# Nanobody design against a PIN-family toxin

The target is a putative toxin-antitoxin system toxin component of the PIN family.

Target sequence: MKIVLDTNVLVSAFISKQGQPAAVLDLAVTFPEIELILSQPILDEFKGVISRREVRERFGYSTKRIDQFVTTIRDASTTVEVKSDFKVIKEDPKDNFIVNTAVDGEAEFLISGDRHLRRLKRFKKVRIVSPRTMLGIIGDRFQELVISKDLE

Starting nanobody, numbered sequentially like the target: QVQLVESGGGLVQTGGSLRLSCAASGRITDSDLMGWFRQAPGKEREFVSSILRLYDITFYANSVKGRFTISRDNAKNTVYLQMNSLKAEDTAVYYCAAQTLGLFDSPSGGLKIYWGQGTQVTVSS

Predicted starting complex, target first:
């Protein structure tokens, strides 16, 4: 199952360790049945947001924690080159690289908290869902989230 | 290293209830996925229920939804399986399992799965 997280879902996962965005990401980096798709534009926007002084001071995290988090998600992900240029969101063109990452990465799901993206429900073969909906889908598809082993 | 100890198994009549406990000892964190599997004689081990302990997010096999409830006590590193409306088909050895998650607590580890020794649940007519 191939998924893309929007930048705000990544930011929420980093800031709020006990939230549903963090749970989706934790499952994605842990289980190979869930393939996390990234692109350099997503990583660049994420780093740009969480590196701002006002954000760091408000939520109280170090640059070392930023680097560790980025390394973890990059190592657990497939990075794709964004070649598509669909202009799905006219009011904020920066959101289009997220949709284009999902299309070029052949993602089944784009996880977004943005109501404008979620109103689309689907673009091409990509379903746009909330973190909560994604957790329900993971539970229904992967009832065995633990690898079966012999009892030896 | 992690050790898992199940308790609360036994013999119960159809329609009855049991509560299983799984206490974890050793190095374990709130971010572990913990859950229950069962194996009846001559069958493969099957998933019953799991919980993402940090997030308090639960998962259930379709055969147990509405009858079984998984819960946690993270201060005690323990998960519980409340089994209600038990049926003969619930008869099995129930195994606790724990899986480390990779986002916050496993910078260099691979997937690690820990299993308990199992506890027998027998449902009689």
């Amino acid at each position: 199952m191939k998924i893309v997280l929007d930048t705000n879902v990544l930011v929420s996962a980093f800031i709020s360790k006990q939230g549903q965005p963090a749970a989706v990401l934790d499952l994605a980096v842990t289980f190979p049945e869930i393939e996390l798709i990234l692109s350099q534009p997503i990583l660049d926007e994420f780093k740009g947001v969480i590196s701002r002084r006002e954000v760091r001071e408000r939520f109280g995290y170090s640059t070392k924690r930023i680097d560790q988090f980025v390394t973890t998600i990059r190592d657990a992900s497939t990075t794709v080159e964004v070649k598509s240029d669909f202009k799905v969101i006219k009011e904020d063109p920066k959101d289009n690289f997220i949709v284009n990452t999902a299309v070029d990465g052949e993602a089944e799901f784009l996880i977004s908290g943005d109501r404008h993206l979620r109103r689309l429900k689907r673009f091409k073969k990509v379903r746009i869902v909330s973190p909560r909906t994604m957790l329900g889908i993971i539970g229904d598809r992967f009832q065995e989230l633990v690898i079966s082993k012999d009892l030896e | 290293q992690v050790q898992l100890v199940e308790s609360g198994g036994g013999l119960v009549q159809t329609g009855g209830s049991l509560r299983l406990s799984c206490a974890a000892s050793g190095r374990i964190t709130d971010s572990d996925l913990m859950g229950w599997f069962r194996q009846a004689p001559g069958k493969e081990r099957e998933f019953v229920s799991s919980i993402l302990r940090l997030y308090d997010i639960t998962f259930y096999a379709n055969s147990v939804k509405g009858r079984f409830t998984i819960s946690r006590d993270n201060a005690k590193n323990t998960v519980y399986l409340q089994m209600n409306s038990l049926k003969a088909e619930d008869t099995a050895v129930y195994y606790c399992a724990a899986q480390t998650l990779g986002l916050f607590d496993s910078p260099s580890g691979g997937l690690k799965i820990y299993w308990g020794q199992g506890t027998q649940v027998t449902v009689s007519s």

All structures and outcomes here are computed predictions, not laboratory measurements.

## Trial 1: Gly102Asp

Problem: True or false: Gly102Asp, in CDR3, weakens predicted binding?

Solution: True, greatly. The binder's Gly102 hydrogen-bonds through its backbone to target Thr30, whereas the variant has no reliable placement. Aspartate may crowd this spot or repel the target's nearby Asp26.

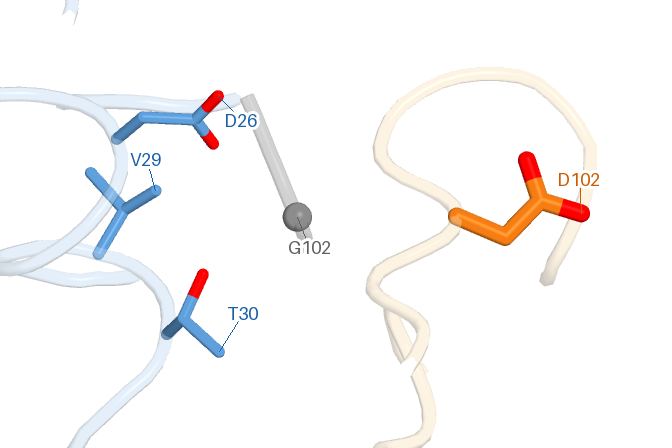
Gly102Asp overlaid on the earlier pose near Asp26 and Thr30, with the old side chain gray, the new orange and target residues blue. These views use one predicted model apiece and draw its polar contacts as dashes; the description keeps to bonds found in a majority of the models.

## Trial 2: Tyr55Leu

Problem: Does Tyr55Leu, in CDR2, gain or lose predicted affinity?

Solution: It loses heavily. Tyr55 lies against target Gln18, Ala22, Ala23 and Asp26, hydrogen-bonding to the last. Leucine has neither ring nor hydroxyl, which may explain why no convincing complex emerges.

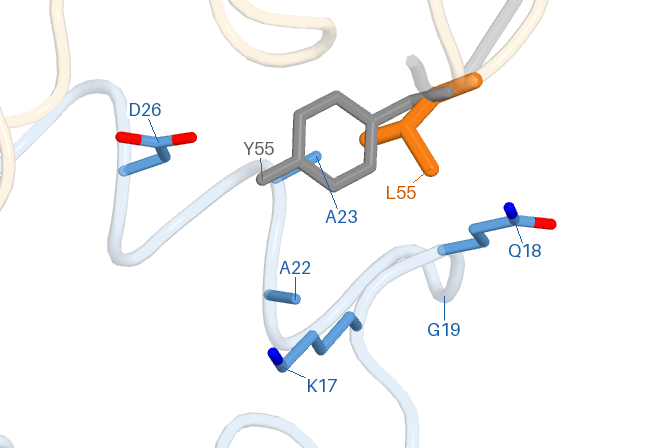
Tyr55Leu overlaid on the earlier pose near Gln18, Ala22 and Asp26.

## Trial 3: Leu101Gln

Problem: Is predicted binding lower or higher after Leu101Gln in CDR3?

Solution: Much lower. Leu101 rests against target Asp26, Thr30 and Phe31. With glutamine the docking becomes uncertain, suggesting that a polar amide cannot reproduce leucine's fit.

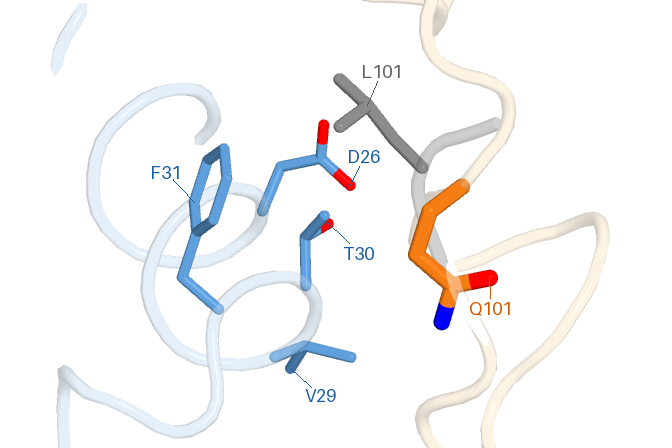
Leu101Gln near Asp26, Thr30 and Phe31.

## Trial 4: Phe59Tyr

Problem: True or false: Phe59Tyr, in CDR2, weakens predicted binding?

Solution: False; it barely shifts. Phe59 touches target Gly139 and Leu145. Tyrosine keeps Gly139 and trades Leu145 for a hydrogen bond to the target's Leu135 backbone, apparently an even exchange. Phe59 stays.

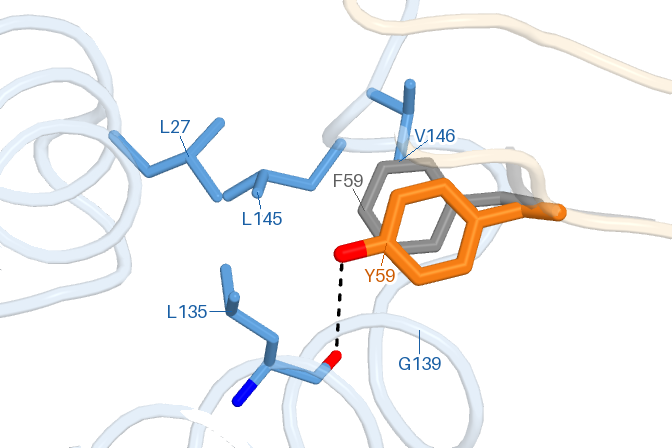
Phe59Tyr near Leu135, Gly139 and Leu145.

## Trial 5: Ile57Thr

Problem: Does Ile57Thr, in CDR2, gain or lose predicted affinity?

Solution: Neither. Both side chains touch target Leu135, so the smaller, more polar threonine seems sufficient. Contacts with target Leu145 and Leu151 lapse elsewhere, while one with Phe69 appears. Ile57 stays.

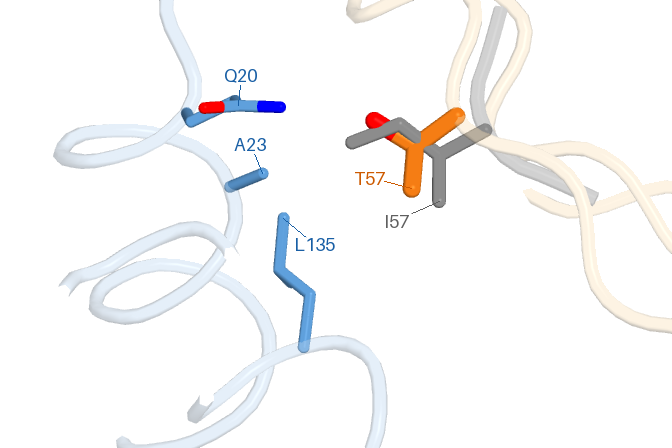
Ile57Thr near Ala23 and Leu135.

## Trial 6: Leu101Ile

Problem: Is predicted binding lower or higher after Leu101Ile in CDR3?

Solution: Far lower. Leucine's fit against target Asp26, Thr30 and Phe31 gives way to an uncertain pose. Isoleucine is similarly hydrophobic but branches nearer the backbone, so shape probably matters here.

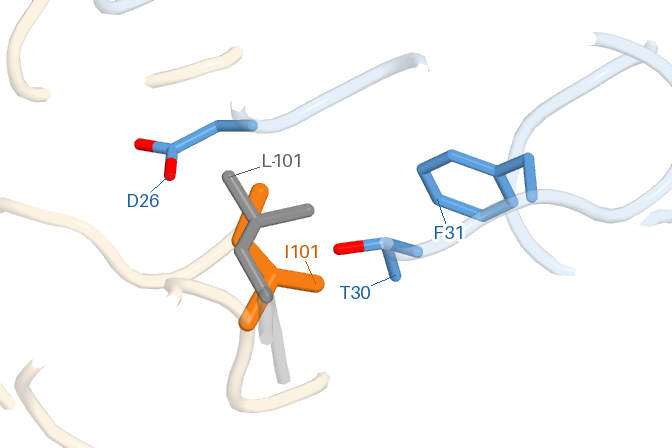
Leu101Ile near Asp26, Thr30 and Phe31.

## Trial 7: Tyr55Phe

Problem: True or false: Tyr55Phe, in CDR2, weakens predicted binding?

Solution: True, by a wide margin, with no dependable pose. Phenylalanine keeps the ring but lacks the hydroxyl. Taken with the leucine result, this suggests that the hydrogen bond to target Asp26 is an anchor.

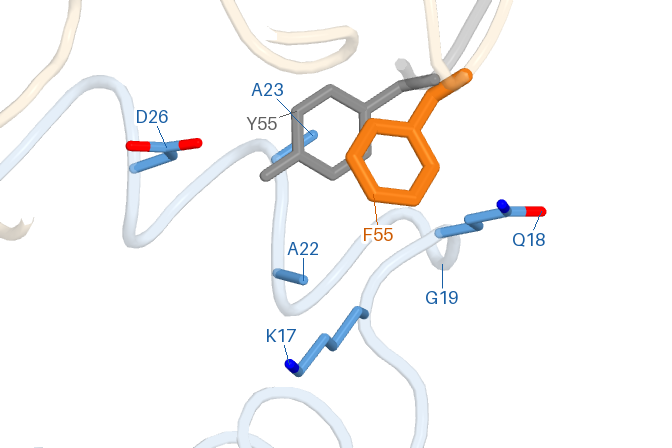
Tyr55Phe overlaid on the earlier pose near Ala22, Ala23 and Asp26.

## Trial 8: Phe59Lys

Problem: Does Phe59Lys, in CDR2, gain or lose predicted affinity?

Solution: It loses sharply, and the binder cannot be placed reliably. Target Gly139 has no side chain, leaving a helix surface that a flat ring can cover. Flexible, charged lysine probably covers it poorly.

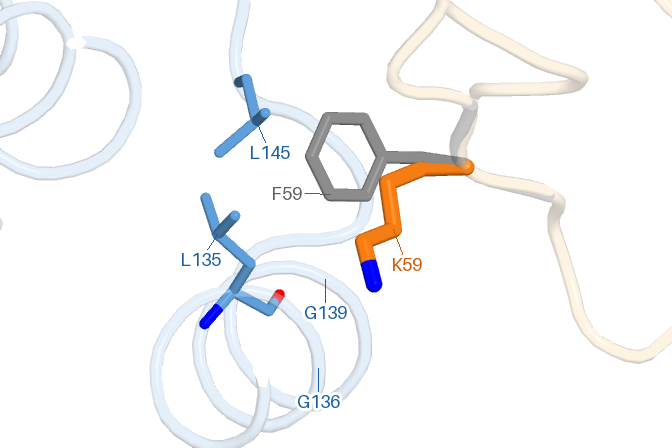
Phe59Lys overlaid on the earlier pose near Gly139 and Leu145.

## Trial 9: Phe59Ala

Problem: Is predicted binding lower or higher after Phe59Ala in CDR2?

Solution: Much lower, with no credible docking. Alanine is nonpolar but presumably too short to span target Gly139 and Leu145 as the ring does.

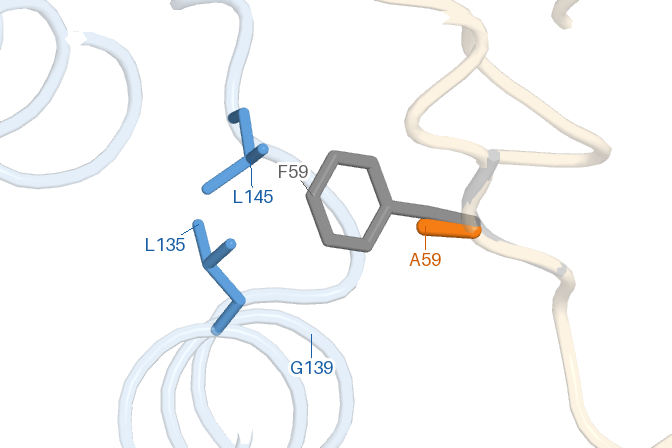
Phe59Ala overlaid on the earlier pose near Gly139 and Leu145.

## Trial 10: Leu103Ile

Problem: True or false: Leu103Ile, in CDR3, weakens predicted binding?

Solution: True, clearly. Leu103 nestles among target Leu25, Asp26, Val29 and Phe69. Isoleucine keeps these neighbours and adds Thr72, but loses the backbone hydrogen bond to Asp26. Its branching may disturb the loop, though contacts elsewhere also rearrange.

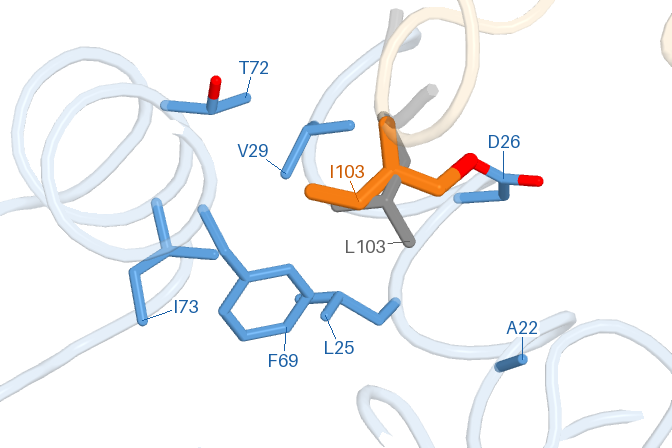
Leu103Ile near Leu25, Asp26, Val29, Phe69 and Thr72.

## Trial 11: Phe59Asn

Problem: Does Phe59Asn, in CDR2, gain or lose predicted affinity?

Solution: It loses a great deal, leaving the pose in doubt. Only tyrosine has matched phenylalanine here, so the surface at target Gly139 appears to need an aromatic ring, which a small amide cannot imitate.

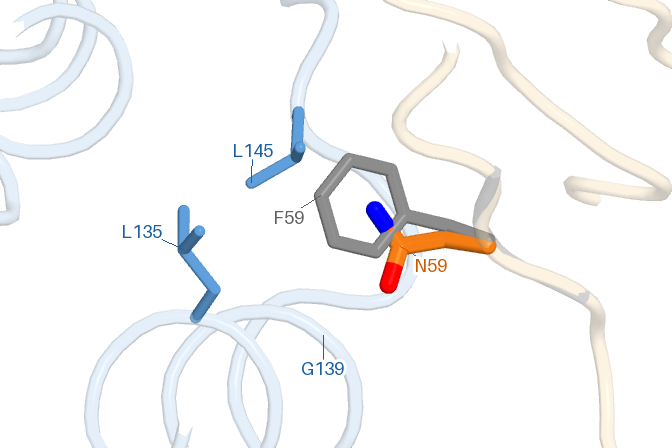
Phe59Asn overlaid on the earlier pose near Leu135, Gly139 and Leu145.

## Trial 12: Ile113Lys

Problem: Is predicted binding lower or higher after Ile113Lys in CDR3?

Solution: Higher. Ile113 only grazes target Val146 and Ile147, whereas lysine forms a salt bridge with Asp150 in the target's tail. Elsewhere, binder Phe104 gains target Ala22 and Phe69, while contacts with Glu144, Leu145 and Val146 drop away. A long, positive side chain seems to suit the polar tail, and this variant becomes the current lead.

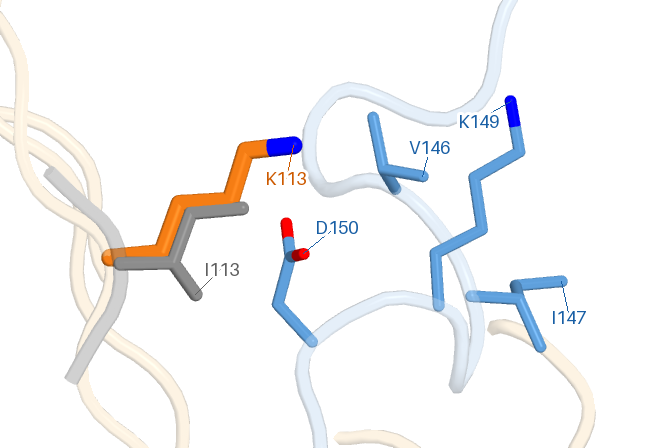
Ile113Lys near Val146, Ile147 and Asp150.

## Trial 13: Leu54Arg

Problem: True or false: Leu54Arg, in CDR2, weakens the current lead's predicted binding?

Solution: False, it strengthens it. Both side chains touch Gln18 in a target loop, but neighbouring binder Tyr55 now adds a hydrogen bond to the target's Ala22 backbone. Arginine makes no new bond itself, so the benefit may be indirect. The current lead now carries Arg54 and Lys113.

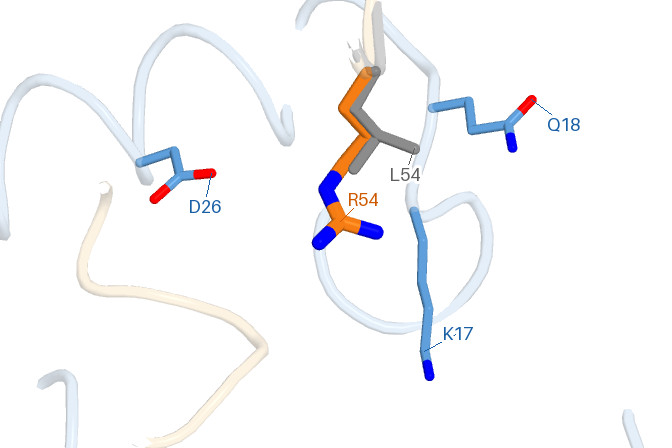
Leu54Arg near Lys17, Gln18 and Asp26.

## Trial 14: Gln99Met

Problem: Does Gln99Met, in CDR3, gain or lose predicted affinity against the current lead?

Solution: Neither. Both residues lean on target Phe31, and their similar length may matter more than their polarity. Gln99 stays.

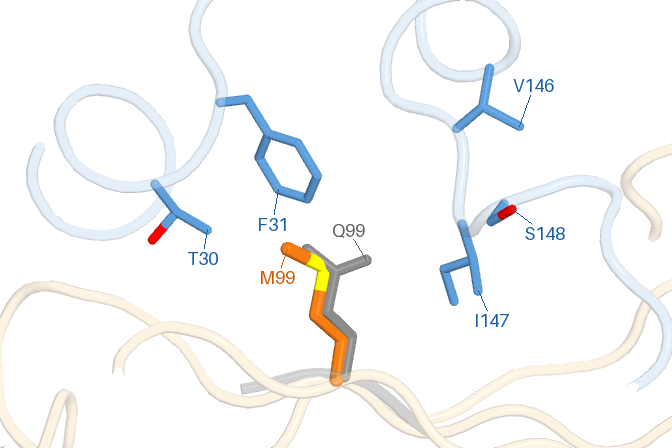
Gln99Met near Thr30 and Phe31.

## Trial 15: Leu33Met

Problem: Is predicted binding lower or higher after Leu33Met in CDR1?

Solution: Essentially the same. Leu33 meets target Phe31, Val146 and Ile147, while methionine keeps only Val146. The lost contacts seem to matter little, and Leu33 stays.

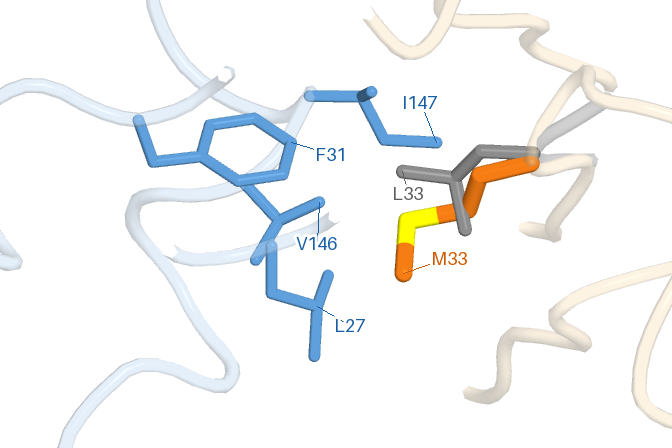
Leu33Met near Phe31, Val146 and Ile147.

## Trial 16: Arg53Leu

Problem: True or false: Arg53Leu, in CDR2, weakens predicted binding?

Solution: False; it hardly moves. Neither residue contacts the target consistently, which probably explains why the charge is dispensable. Contacts elsewhere shift without net effect, and Arg53 stays.

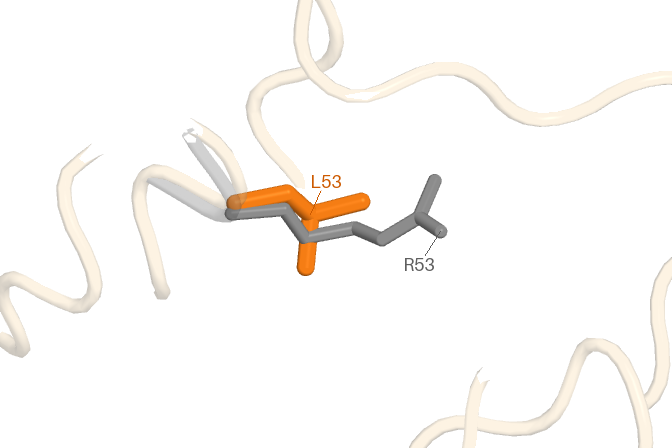
Arg53Leu, with no target residue close enough to draw.

## Trial 17: Leu103Arg

Problem: Does Leu103Arg, in CDR3, gain or lose predicted affinity?

Solution: It loses severely. Arginine forms a salt bridge with target Asp26 but gives up leucine's backbone hydrogen bond and its contacts with Leu25, Val29 and Phe69. The binder shifts, and its Tyr55 loses the bond to target Ala22. The charge pair apparently cannot repay the lost fit.

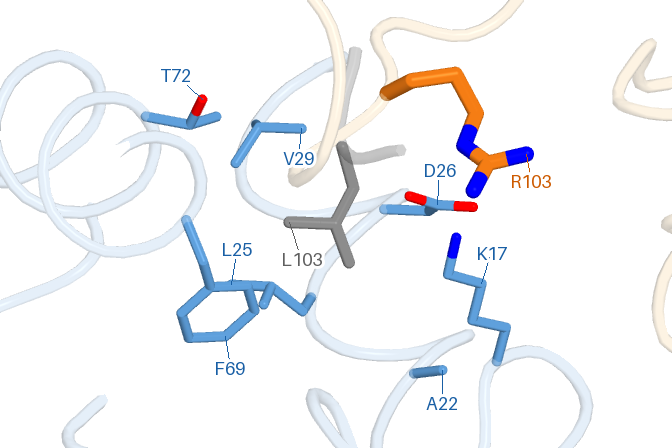
Leu103Arg near Leu25, Asp26, Val29 and Phe69.

## Trial 18: Leu103Tyr

Problem: Is predicted binding lower or higher after Leu103Tyr in CDR3?

Solution: Far lower. Tyrosine merely brushes target Asp26 and Thr72, and binder residues 102 and 103 both lose their backbone hydrogen bonds to Asp26. The ring is probably too bulky for leucine's niche.

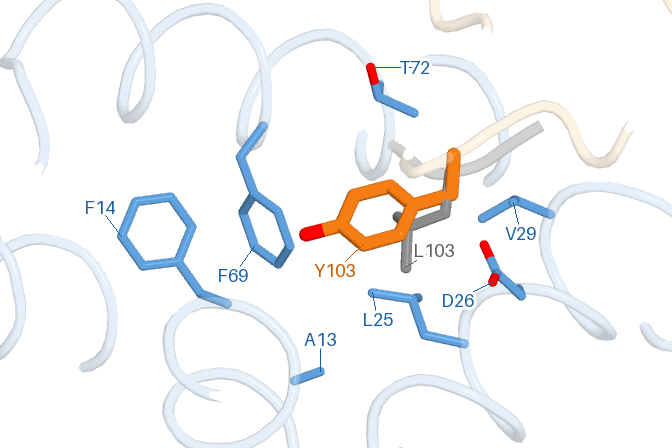
Leu103Tyr near Asp26, Val29, Phe69 and Thr72.

## The final design

The best design combines Ile113Lys and Leu54Arg. Its modelled interface is confident, and its predicted binding is far better than the starting nanobody's. Here Lys113 hydrogen-bonds to target Ser148, so the earlier Asp150 salt bridge is not a fixed feature.

Final sequence: QVQLVESGGGLVQTGGSLRLSCAASGRITDSDLMGWFRQAPGKEREFVSSILRRYDITFYANSVKGRFTISRDNAKNTVYLQMNSLKAEDTAVYYCAAQTLGLFDSPSGGLKKYWGQGTQVTVSS

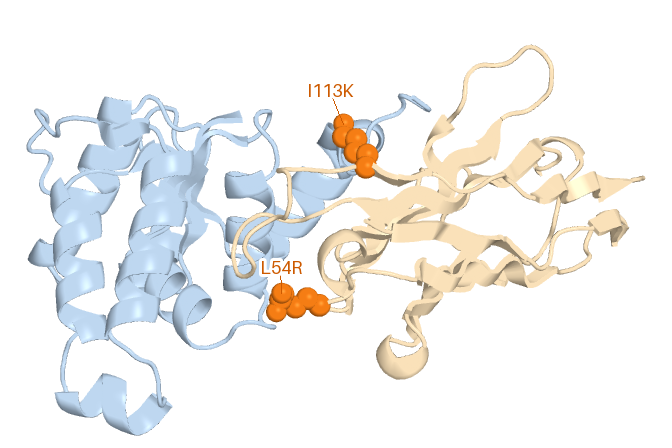
The final complex, with the target pale blue, the binder pale orange and the changed side chains as orange spheres.

## What this target wants

The predictions favor a close fit to the target helix around Asp26. On the binder, that means tyrosine at 55 for its hydrogen bond, glycine at 102, and leucines at 101 and 103, with the loop backbone free to bond to target Asp26 and Thr30. They also favor an aromatic ring at 59, phenylalanine or tyrosine, over target Gly139.

The predicted gains come from long, positive side chains at the edges: arginine at 54 beside target Gln18, and lysine at 113 beside the target's tail. Binder positions 33, 53, 57 and 99 each tolerate the one replacement tried.

The models argue against removing the hydroxyl at 55, dropping the ring at 59, or putting a charge at 102 or 103. Even isoleucine is a poor stand-in for leucine at 101 and 103, where shape appears to count as much as hydrophobicity.